# Design review: a minibinder against a DUF3010 domain-containing protein

The target, a DUF3010 domain-containing protein from Gammaproteobacteria: MRVCGIEIKGKEAVICLLESNKGLYDIPDCRVRSLVIKDPDTSQGVKDFQFAVAKLAEDYRVEKIVIRERQKKGKFAGGAEGFKMEAAIQLIEGIDVALMNPSHSKALLKAKPLPVRFEDTGLKIFQETAFVTAYVALVEASLKPSELVSIAKQGPAE

The starting binder, 63 residues long: NREVTLDEVIEDYRFAINDFMEFADAYKADPGAFSEEEVRGELLRFKLFMRQANESLEEYLAQ

Predicted complex (target, then binder):
Amino acid sequence: MRVCGIEIKGKEAVICLLESNKGLYDIPDCRVRSLVIKDPDTSQGVKDFQFAVAKLAEDYRVEKIVIRERQKKGKFAGGAEGFKMEAAIQLIEGIDVALMNPSHSKALLKAKPLPVRFEDTGLKIFQETAFVTAYVALVEASLKPSELVSIAKQGPAE
Amino acid sequence: NREVTLDEVIEDYRFAINDFMEFADAYKADPGAFSEEEVRGELLRFKLFMRQANESLEEYLAQ
């Protein structure tokens, strides 16, 4: 299963591809590390961004896109442009798109820690959150429903 | 391992600077909204991003 993890920051969607085959993880060779929305206040600008994400997913045979859920309120709340990008990605036809809650991501990481250190992946440090989002999405897809319920009830705390 | 391109160097610096400027602008607008730990975390994050950008610049110049 090949997924695209996304962290939306400002006018950019930071991306990381990750593949799992029978519990073996691989980072596909991808030159694209982010996609930019140039004109977020125009219909064409939003359409161009959506097309760029859809094209990436098609070219790299991505089966699922997972976006790290952004805060809606507070001093770290996501900007309006970021929620436009989120919606544009969610509307892409023919691909599964989901949001990953940060607390749920942390609980999944506690249950299934990364098999490698991020520093050993060769990825850019600004991709770390996108990479983790992709990883926990693959972990979630690999777990039985009973295991998912158990992880959700315990949460990230301890 | 692929050669480092100028576009990659620019990308690394752009992410580091833009990420820090979002914090800097928010802090300037309302310093009281930030704890000392949050400020320190943002400064360390910027330092780490800049270190990686500097490494890619050095690799580019050495080619």

The site on the target combines basic side chains (Lys9, Arg31, Arg33, Lys75, Lys124), a strand surface bearing Glu12, Val14 and Ser34, and the hydrophobic helical residues Ile125 and Phe126. Phe76 sits in a loop beside Lys75.

The starting binder's first helix presents Phe15 among charged side chains, its second helix meets target residues 124 to 126, and the loop between them touches target Lys75 and Phe76. All structures and effects on binding here are computed predictions, not measurements. Each trial is compared with the parent sequence, meaning the best design up to that point.

## Trial 1

The p.Asp19Asn + p.Ala33Leu + p.Gln52Phe variant has a lower predicted affinity than the parent sequence. In the parent, Asp19 forms a salt bridge with target Lys9, the Ala33 backbone hydrogen-bonds to target Lys75, and Gln52 bonds to the backbone of target Ile125. The variant cannot be placed reliably, so it is unclear which of these suffers.

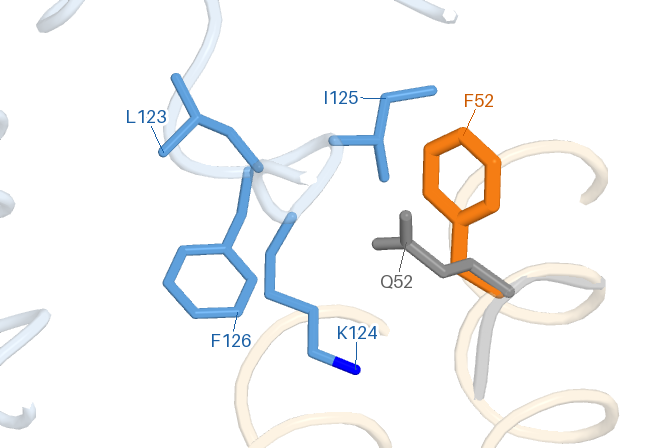
The p.Gln52Phe edit laid onto the parent's pose, with the old side chain gray, the new one orange, and target Leu123, Lys124, Ile125 and Phe126 blue. The close-ups each come from a single predicted structure, whose polar contacts are dashed; only those that persist from model to model count as bonds in the text.

## Trial 2

With p.Glu42Phe, the design is predicted to bind better than the parent sequence. Glu42, on the second helix, only grazes target Phe76, whereas phenylalanine packs against it, plausibly because one ring suits another better than a carboxylate does. Binder Ser56 also gains a hydrogen bond to target Lys124. The edit is carried forward.

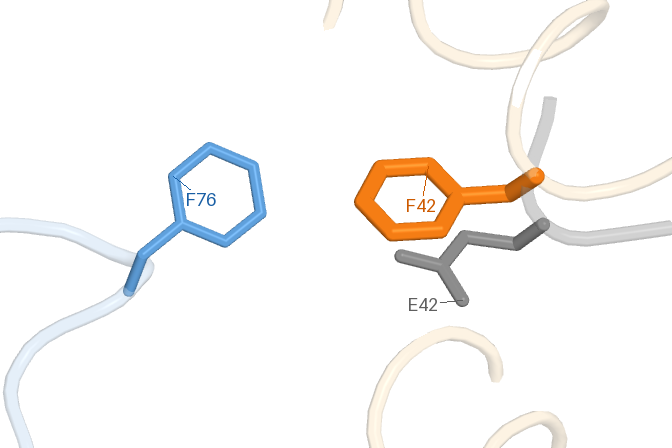
The p.Glu42Phe edit beside target Phe76.

## Trial 3

Taken on its own, p.Glu3Pro appears binding-neutral in the prediction. Position 3 lies in the binder's N-terminal loop, where neither glutamate nor proline keeps a steady contact with the target. The parent sequence stays as it is.

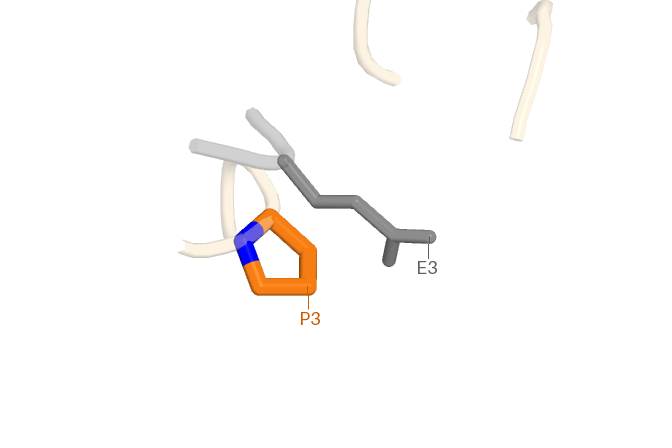
The p.Glu3Pro edit, with no target residue near enough to draw.

## Trial 4

For p.Asp12Ala + p.Phe34Ile + p.Glu38Lys, computed affinity is far below that of the parent sequence. The edits remove the acids that pair with target Lys124 and Lys75, along with the ring resting on target Lys75 and Phe76. Binder Lys38 may also repel target Lys75, but the variant has no dependable pose and no single edit can be blamed.

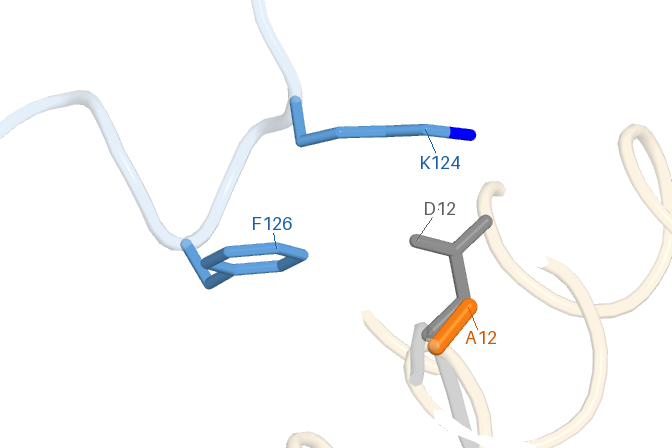
The p.Asp12Ala edit laid onto the parent's pose, near target Lys124 and Phe126.

## Trial 5

With p.Glu8Asp + p.Asp19Tyr + p.Ala33Gly, the design is expected to be a poorer binder than the parent sequence. Asp8 still pairs with target Arg33 but exchanges Lys124 for Arg31. Tyr19 gives up the salt bridge to target Lys9, while Gly33 preserves the backbone bond to target Lys75. The lost charge pairs may outweigh the new ones, which include binder Arg45 with target Glu128.

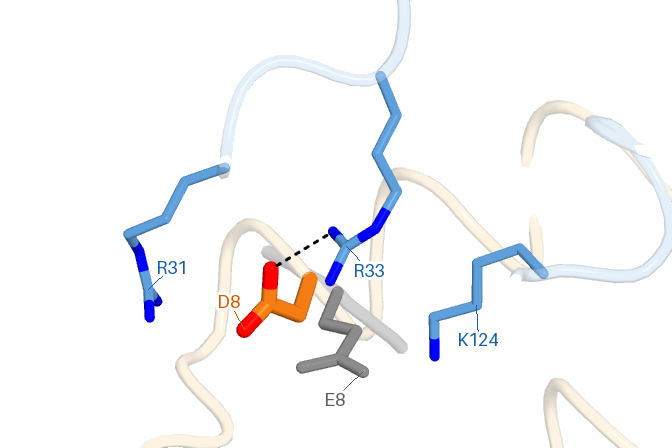
The p.Glu8Asp edit among target Arg31, Arg33 and Lys124.

## Trial 6

By itself, p.Phe49Ile is predicted to favor binding. On the second helix, Phe49 lies against target Ile125 and Phe126, while isoleucine touches only Ile125. Binder Glu8 shifts its salt bridging from target Arg33 and Lys124 to Arg31, and backbone hydrogen bonds appear from binder Glu3 to target Arg31 and from Glu8 to target Arg33. Removing the rigid ring may let the binder settle differently. Ile49 joins Phe42 in the parent sequence.

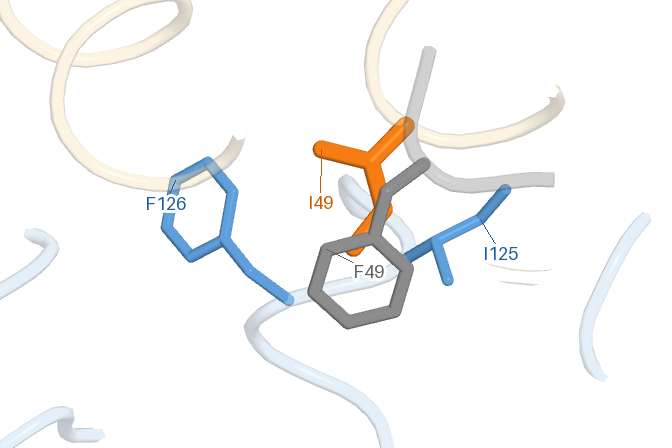
The p.Phe49Ile edit beside target Ile125 and Phe126.

## Trial 7

The p.Gln52Tyr variant's modelled affinity is far lower than that of the parent sequence. Gln52, on the second helix, nestles against target Lys124 and Ile125 and hydrogen-bonds to the Ile125 backbone. Tyrosine is probably too bulky to do the same, although no reliable pose is available to show it.

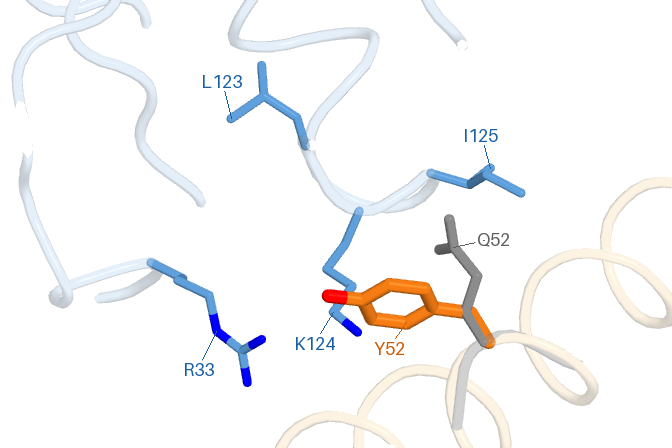
The p.Gln52Tyr edit laid onto the parent's pose, near target Arg33, Leu123, Lys124 and Ile125.

## Trial 8

With p.Glu3Pro in the Ile49 background, predicted binding is on par with the parent sequence. The backbone bond from Glu3 to target Arg31 fades to a glancing contact, while binder Arg2 comes to rest on that arginine, perhaps compensating. The edit is not kept here.

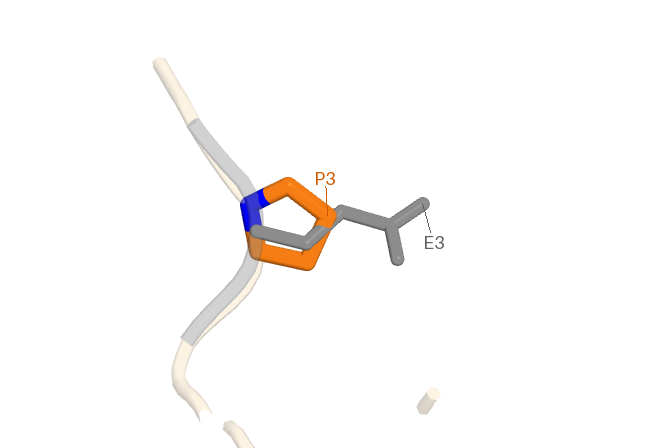
The p.Glu3Pro edit, with no target residue within drawing distance.

## Trial 9

Taken together, p.Glu11Gln + p.Phe15Ala + p.Gln52Trp are computed to strongly disfavor binding. Position 11 loses the charge that pairs with target Arg33, position 15 loses the ring covering target Val14 and Phe126, and a large indole replaces the amide at 52. Any of these could contribute, and the variant's placement is too uncertain to say more.

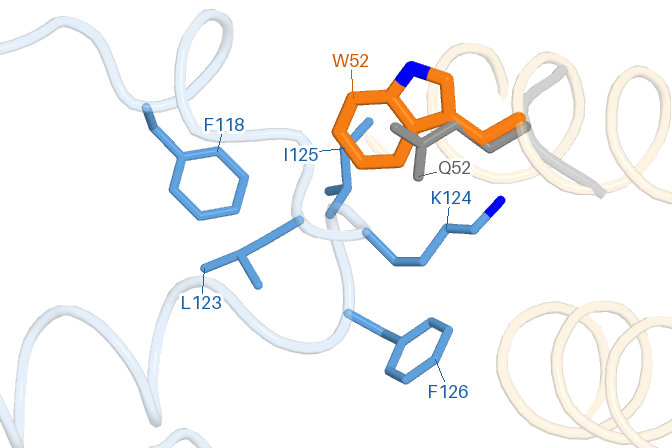
The p.Gln52Trp edit laid onto the parent's pose, near target Phe118, Lys124, Ile125 and Phe126.

## Trial 10

For p.Glu3Pro + p.Arg14Ser + p.Phe15Gln, predicted affinity falls far below that of the parent sequence. Pro3 loses the bond to target Arg31, and Ser14 the salt bridge to target Glu12. Gln15 hydrogen-bonds to target Glu12 and still meets Phe126, but leaves Val14 and Ser34. Since Pro3 alone is neutral, the two first-helix edits are the likelier cause.

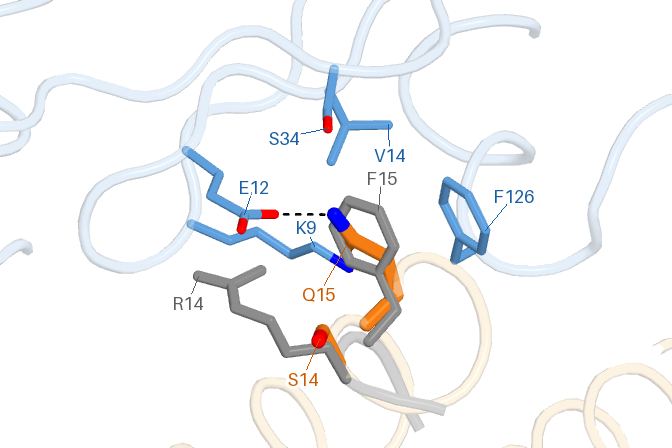
The p.Arg14Ser + p.Phe15Gln edits facing target Lys9, Glu12, Val14, Ser34 and Phe126.

## Trial 11

With p.Phe15His, the design is modelled as a poorer binder than the parent sequence. Phe15 packs across target Glu12, Val14, Ser34 and Phe126. Histidine retains Phe126 and hydrogen-bonds to Glu12 and Ser34, but loses Val14, and contacts around binder Glu8 rearrange. Nonpolar coverage seems worth more on this patch than added hydrogen bonds, which must compete with water.

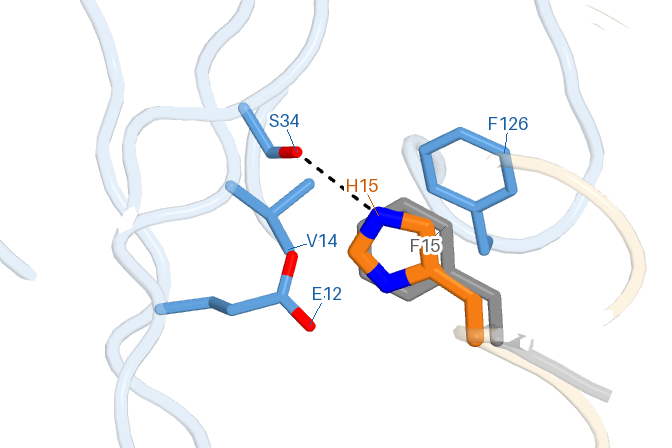
The p.Phe15His edit facing target Glu12, Val14, Ser34 and Phe126.

## Trial 12

On its own, p.Phe34His is predicted to disfavor binding heavily. This loop residue stays against target Phe76 but no longer packs with Lys75, and binder Phe15 loses contact with target Glu12 and Ser34. The smaller, more polar ring may anchor the loop less well, with effects that reach the first helix.

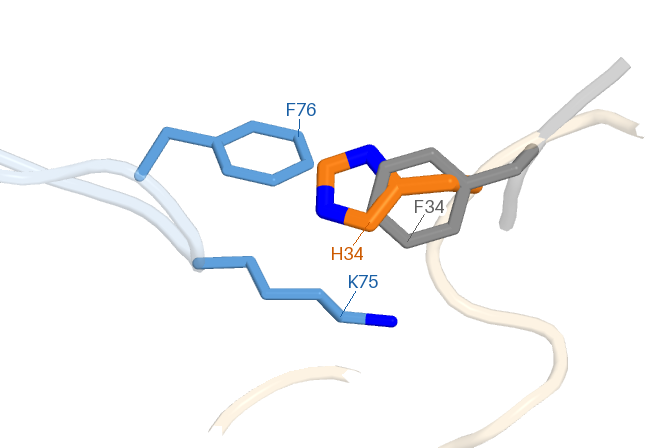
The p.Phe34His edit beside target Lys75 and Phe76.

## Trial 13

The p.Glu11Trp + p.Asp12Ile + p.Ala33Gln variant has a much lower computed affinity than the parent sequence. In the parent, Glu11 and Asp12 both pair with target Arg33, and Asp12 also with Lys124. Hydrophobic replacements would leave those charges less well matched. That remains an inference, since no trustworthy pose emerges and binder position 33 changes too.

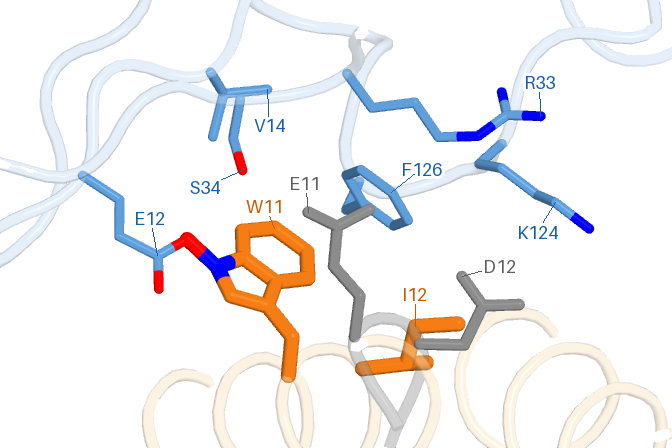
The p.Glu11Trp + p.Asp12Ile edits near target Arg33, Ser34, Lys124 and Phe126.

## Trial 14

With p.Glu22Gln, the design is expected to bind far more weakly than the parent sequence. Either side chain at this first-helix position only brushes target Lys9, so its direct contacts do not explain the drop. Longer-range attraction to the basic site may matter, and binder Asp12 also loses its salt bridge to target Arg33, although Glu8 gains one.

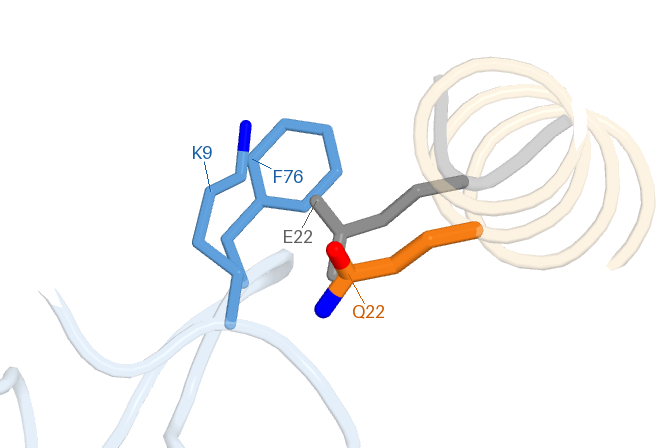
The p.Glu22Gln edit near target Lys9 and Phe76.

## Trial 15

Taken alone, p.Gln52Glu strongly disfavors binding in the prediction. Glutamate keeps both the packing against target Lys124 and Ile125 and the backbone hydrogen bond, so the local contacts offer no explanation. One possibility is the cost of partly burying a charge. Elsewhere, binder Phe15 loses touch with target Ser34.

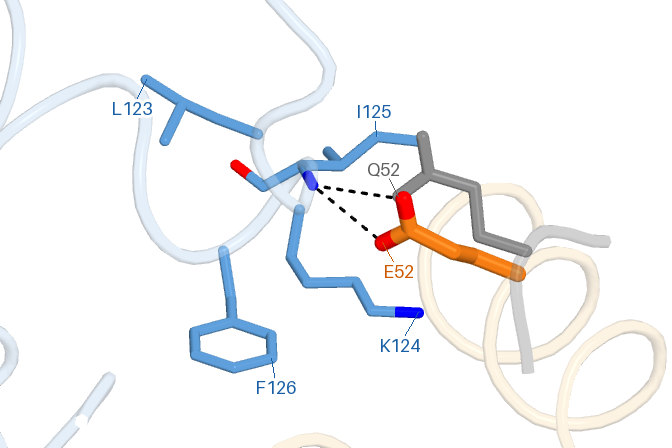
The p.Gln52Glu edit beside target Leu123, Lys124, Ile125 and Phe126.

## Trial 16

The p.Glu8Asp variant's predicted affinity is far lower than that of the parent sequence. Glu8 pairs with target Arg31 while lying against Arg33 and making a backbone hydrogen bond to it. Asp8 has only a salt bridge to Arg33, and the bonds from binder Glu3 to target Arg31 and binder Glu11 to target Ser34 disappear. The charge is unchanged, so reach seems to matter.

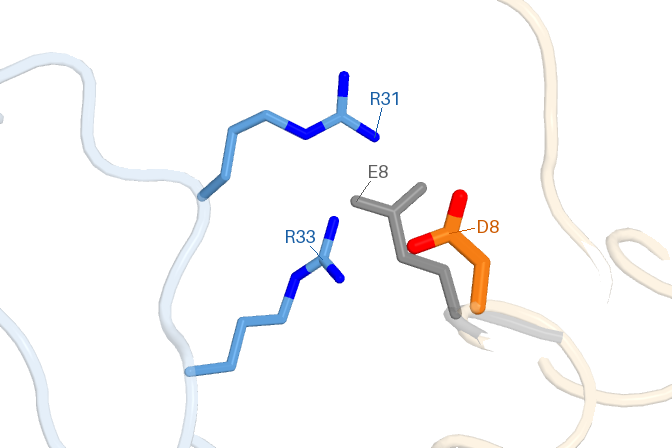
The p.Glu8Asp edit beside target Arg31 and Arg33.

## Trial 17

With p.Phe42Tyr, modelled binding is level with the parent sequence. Both rings rest against target Phe76, and the added hydroxyl makes no new contact. The parent sequence retains Phe42.

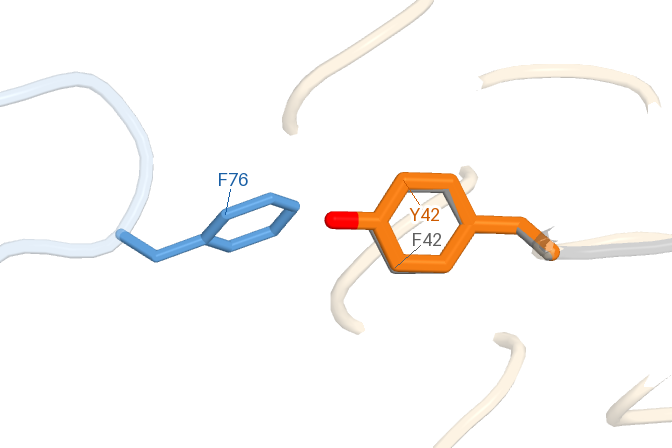
The p.Phe42Tyr edit beside target Phe76.

## Trial 18

By itself, p.Phe42His is computed to be binding-neutral. Histidine also packs against target Phe76, suggesting that position 42 tolerates a polar ring better than position 34 does. Binder Phe15 trades target Glu12 and Ser34 for Lys9 at no evident net cost. The parent sequence is unchanged.

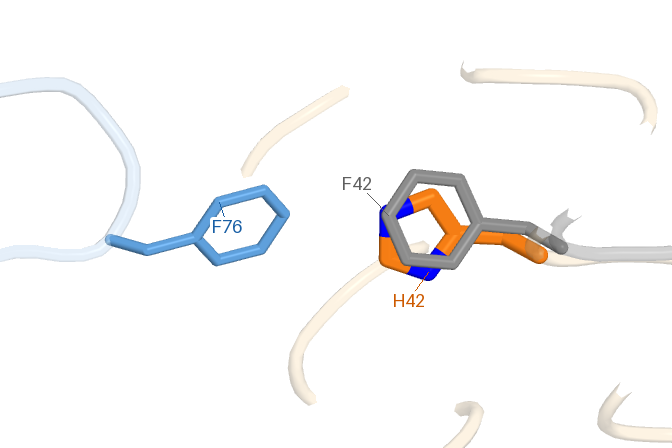
The p.Phe42His edit beside target Phe76.

## Trial 19

For p.Glu3Pro + p.Phe42His + p.Ile49Met, predicted affinity is far higher than that of the parent sequence. Met49 reaches target Phe126 as well as Ile125, and binder Glu11 also gains contact with Phe126. Pro3 keeps the backbone bond to target Arg31, against which binder Arg2 now packs. Meanwhile, His42 has no steady target contact, and binder Phe34 and Glu38 let go of target Lys75.

Pro3 and His42 are each neutral alone, which hints at a role for the flexible methionine, but Met49 is never tested separately and the gain may need the combination. All three edits are kept.

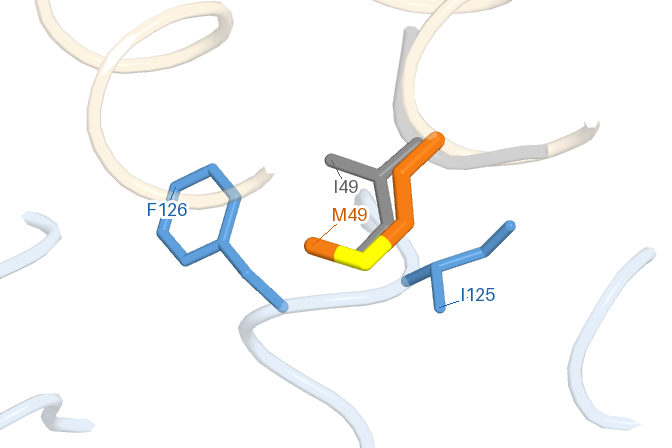
The p.Ile49Met edit beside target Ile125 and Phe126.

## The resulting design

The best design overall is the variant from trial 19: NRPVTLDEVIEDYRFAINDFMEFADAYKADPGAFSEEEVRGHLLRFKLMMRQANESLEEYLAQ

It differs from the start by p.Glu3Pro + p.Glu42His + p.Phe49Met and is predicted to bind far better, with a confidently modelled interface.

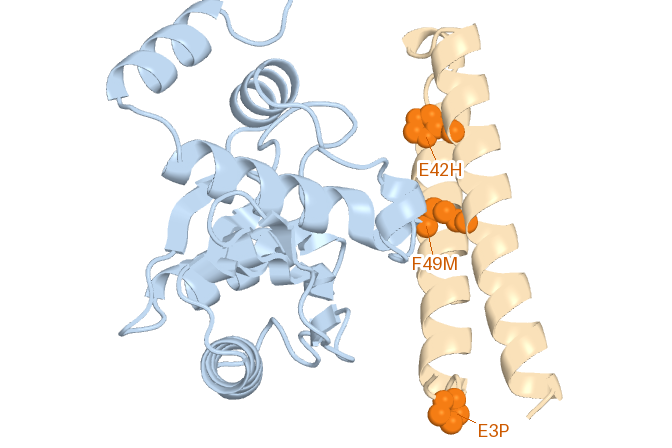
The whole final complex, with the target pale blue, the binder pale orange and the side chains that differ from the start as orange spheres.

## What the target wants from a binder

The predictions favor an acidic first helix facing the target's basic side chains. Binder Glu8 pairs with target Arg31, Glu11 and Asp12 with Arg33, Asp12 also with Lys124, and Asp19 with Lys9, while binder Arg14 complements target Glu12. Single edits support glutamate at binder positions 8 and 22, whereas the evidence for 11, 12, 14 and 19 comes only from combined edits.

They also favor phenylalanine at binder position 15, over target Val14 and Phe126, and at 34, against target Phe76. On the second helix, Gln52 supplies a neutral amide for the backbone of target Ile125. Position 49 does better with isoleucine than phenylalanine, and the best design has methionine there, alongside Pro3 and His42. Position 42 accepts phenylalanine, tyrosine or histidine about equally, and position 3 takes glutamate or proline.

The changes to avoid, by these predictions, are polar replacements for the binder's Phe15 or Phe34, an aromatic or acidic residue at 52, a shorter acid at 8, and neutralizing the first helix's target-facing acids, even one as lightly engaged as Glu22.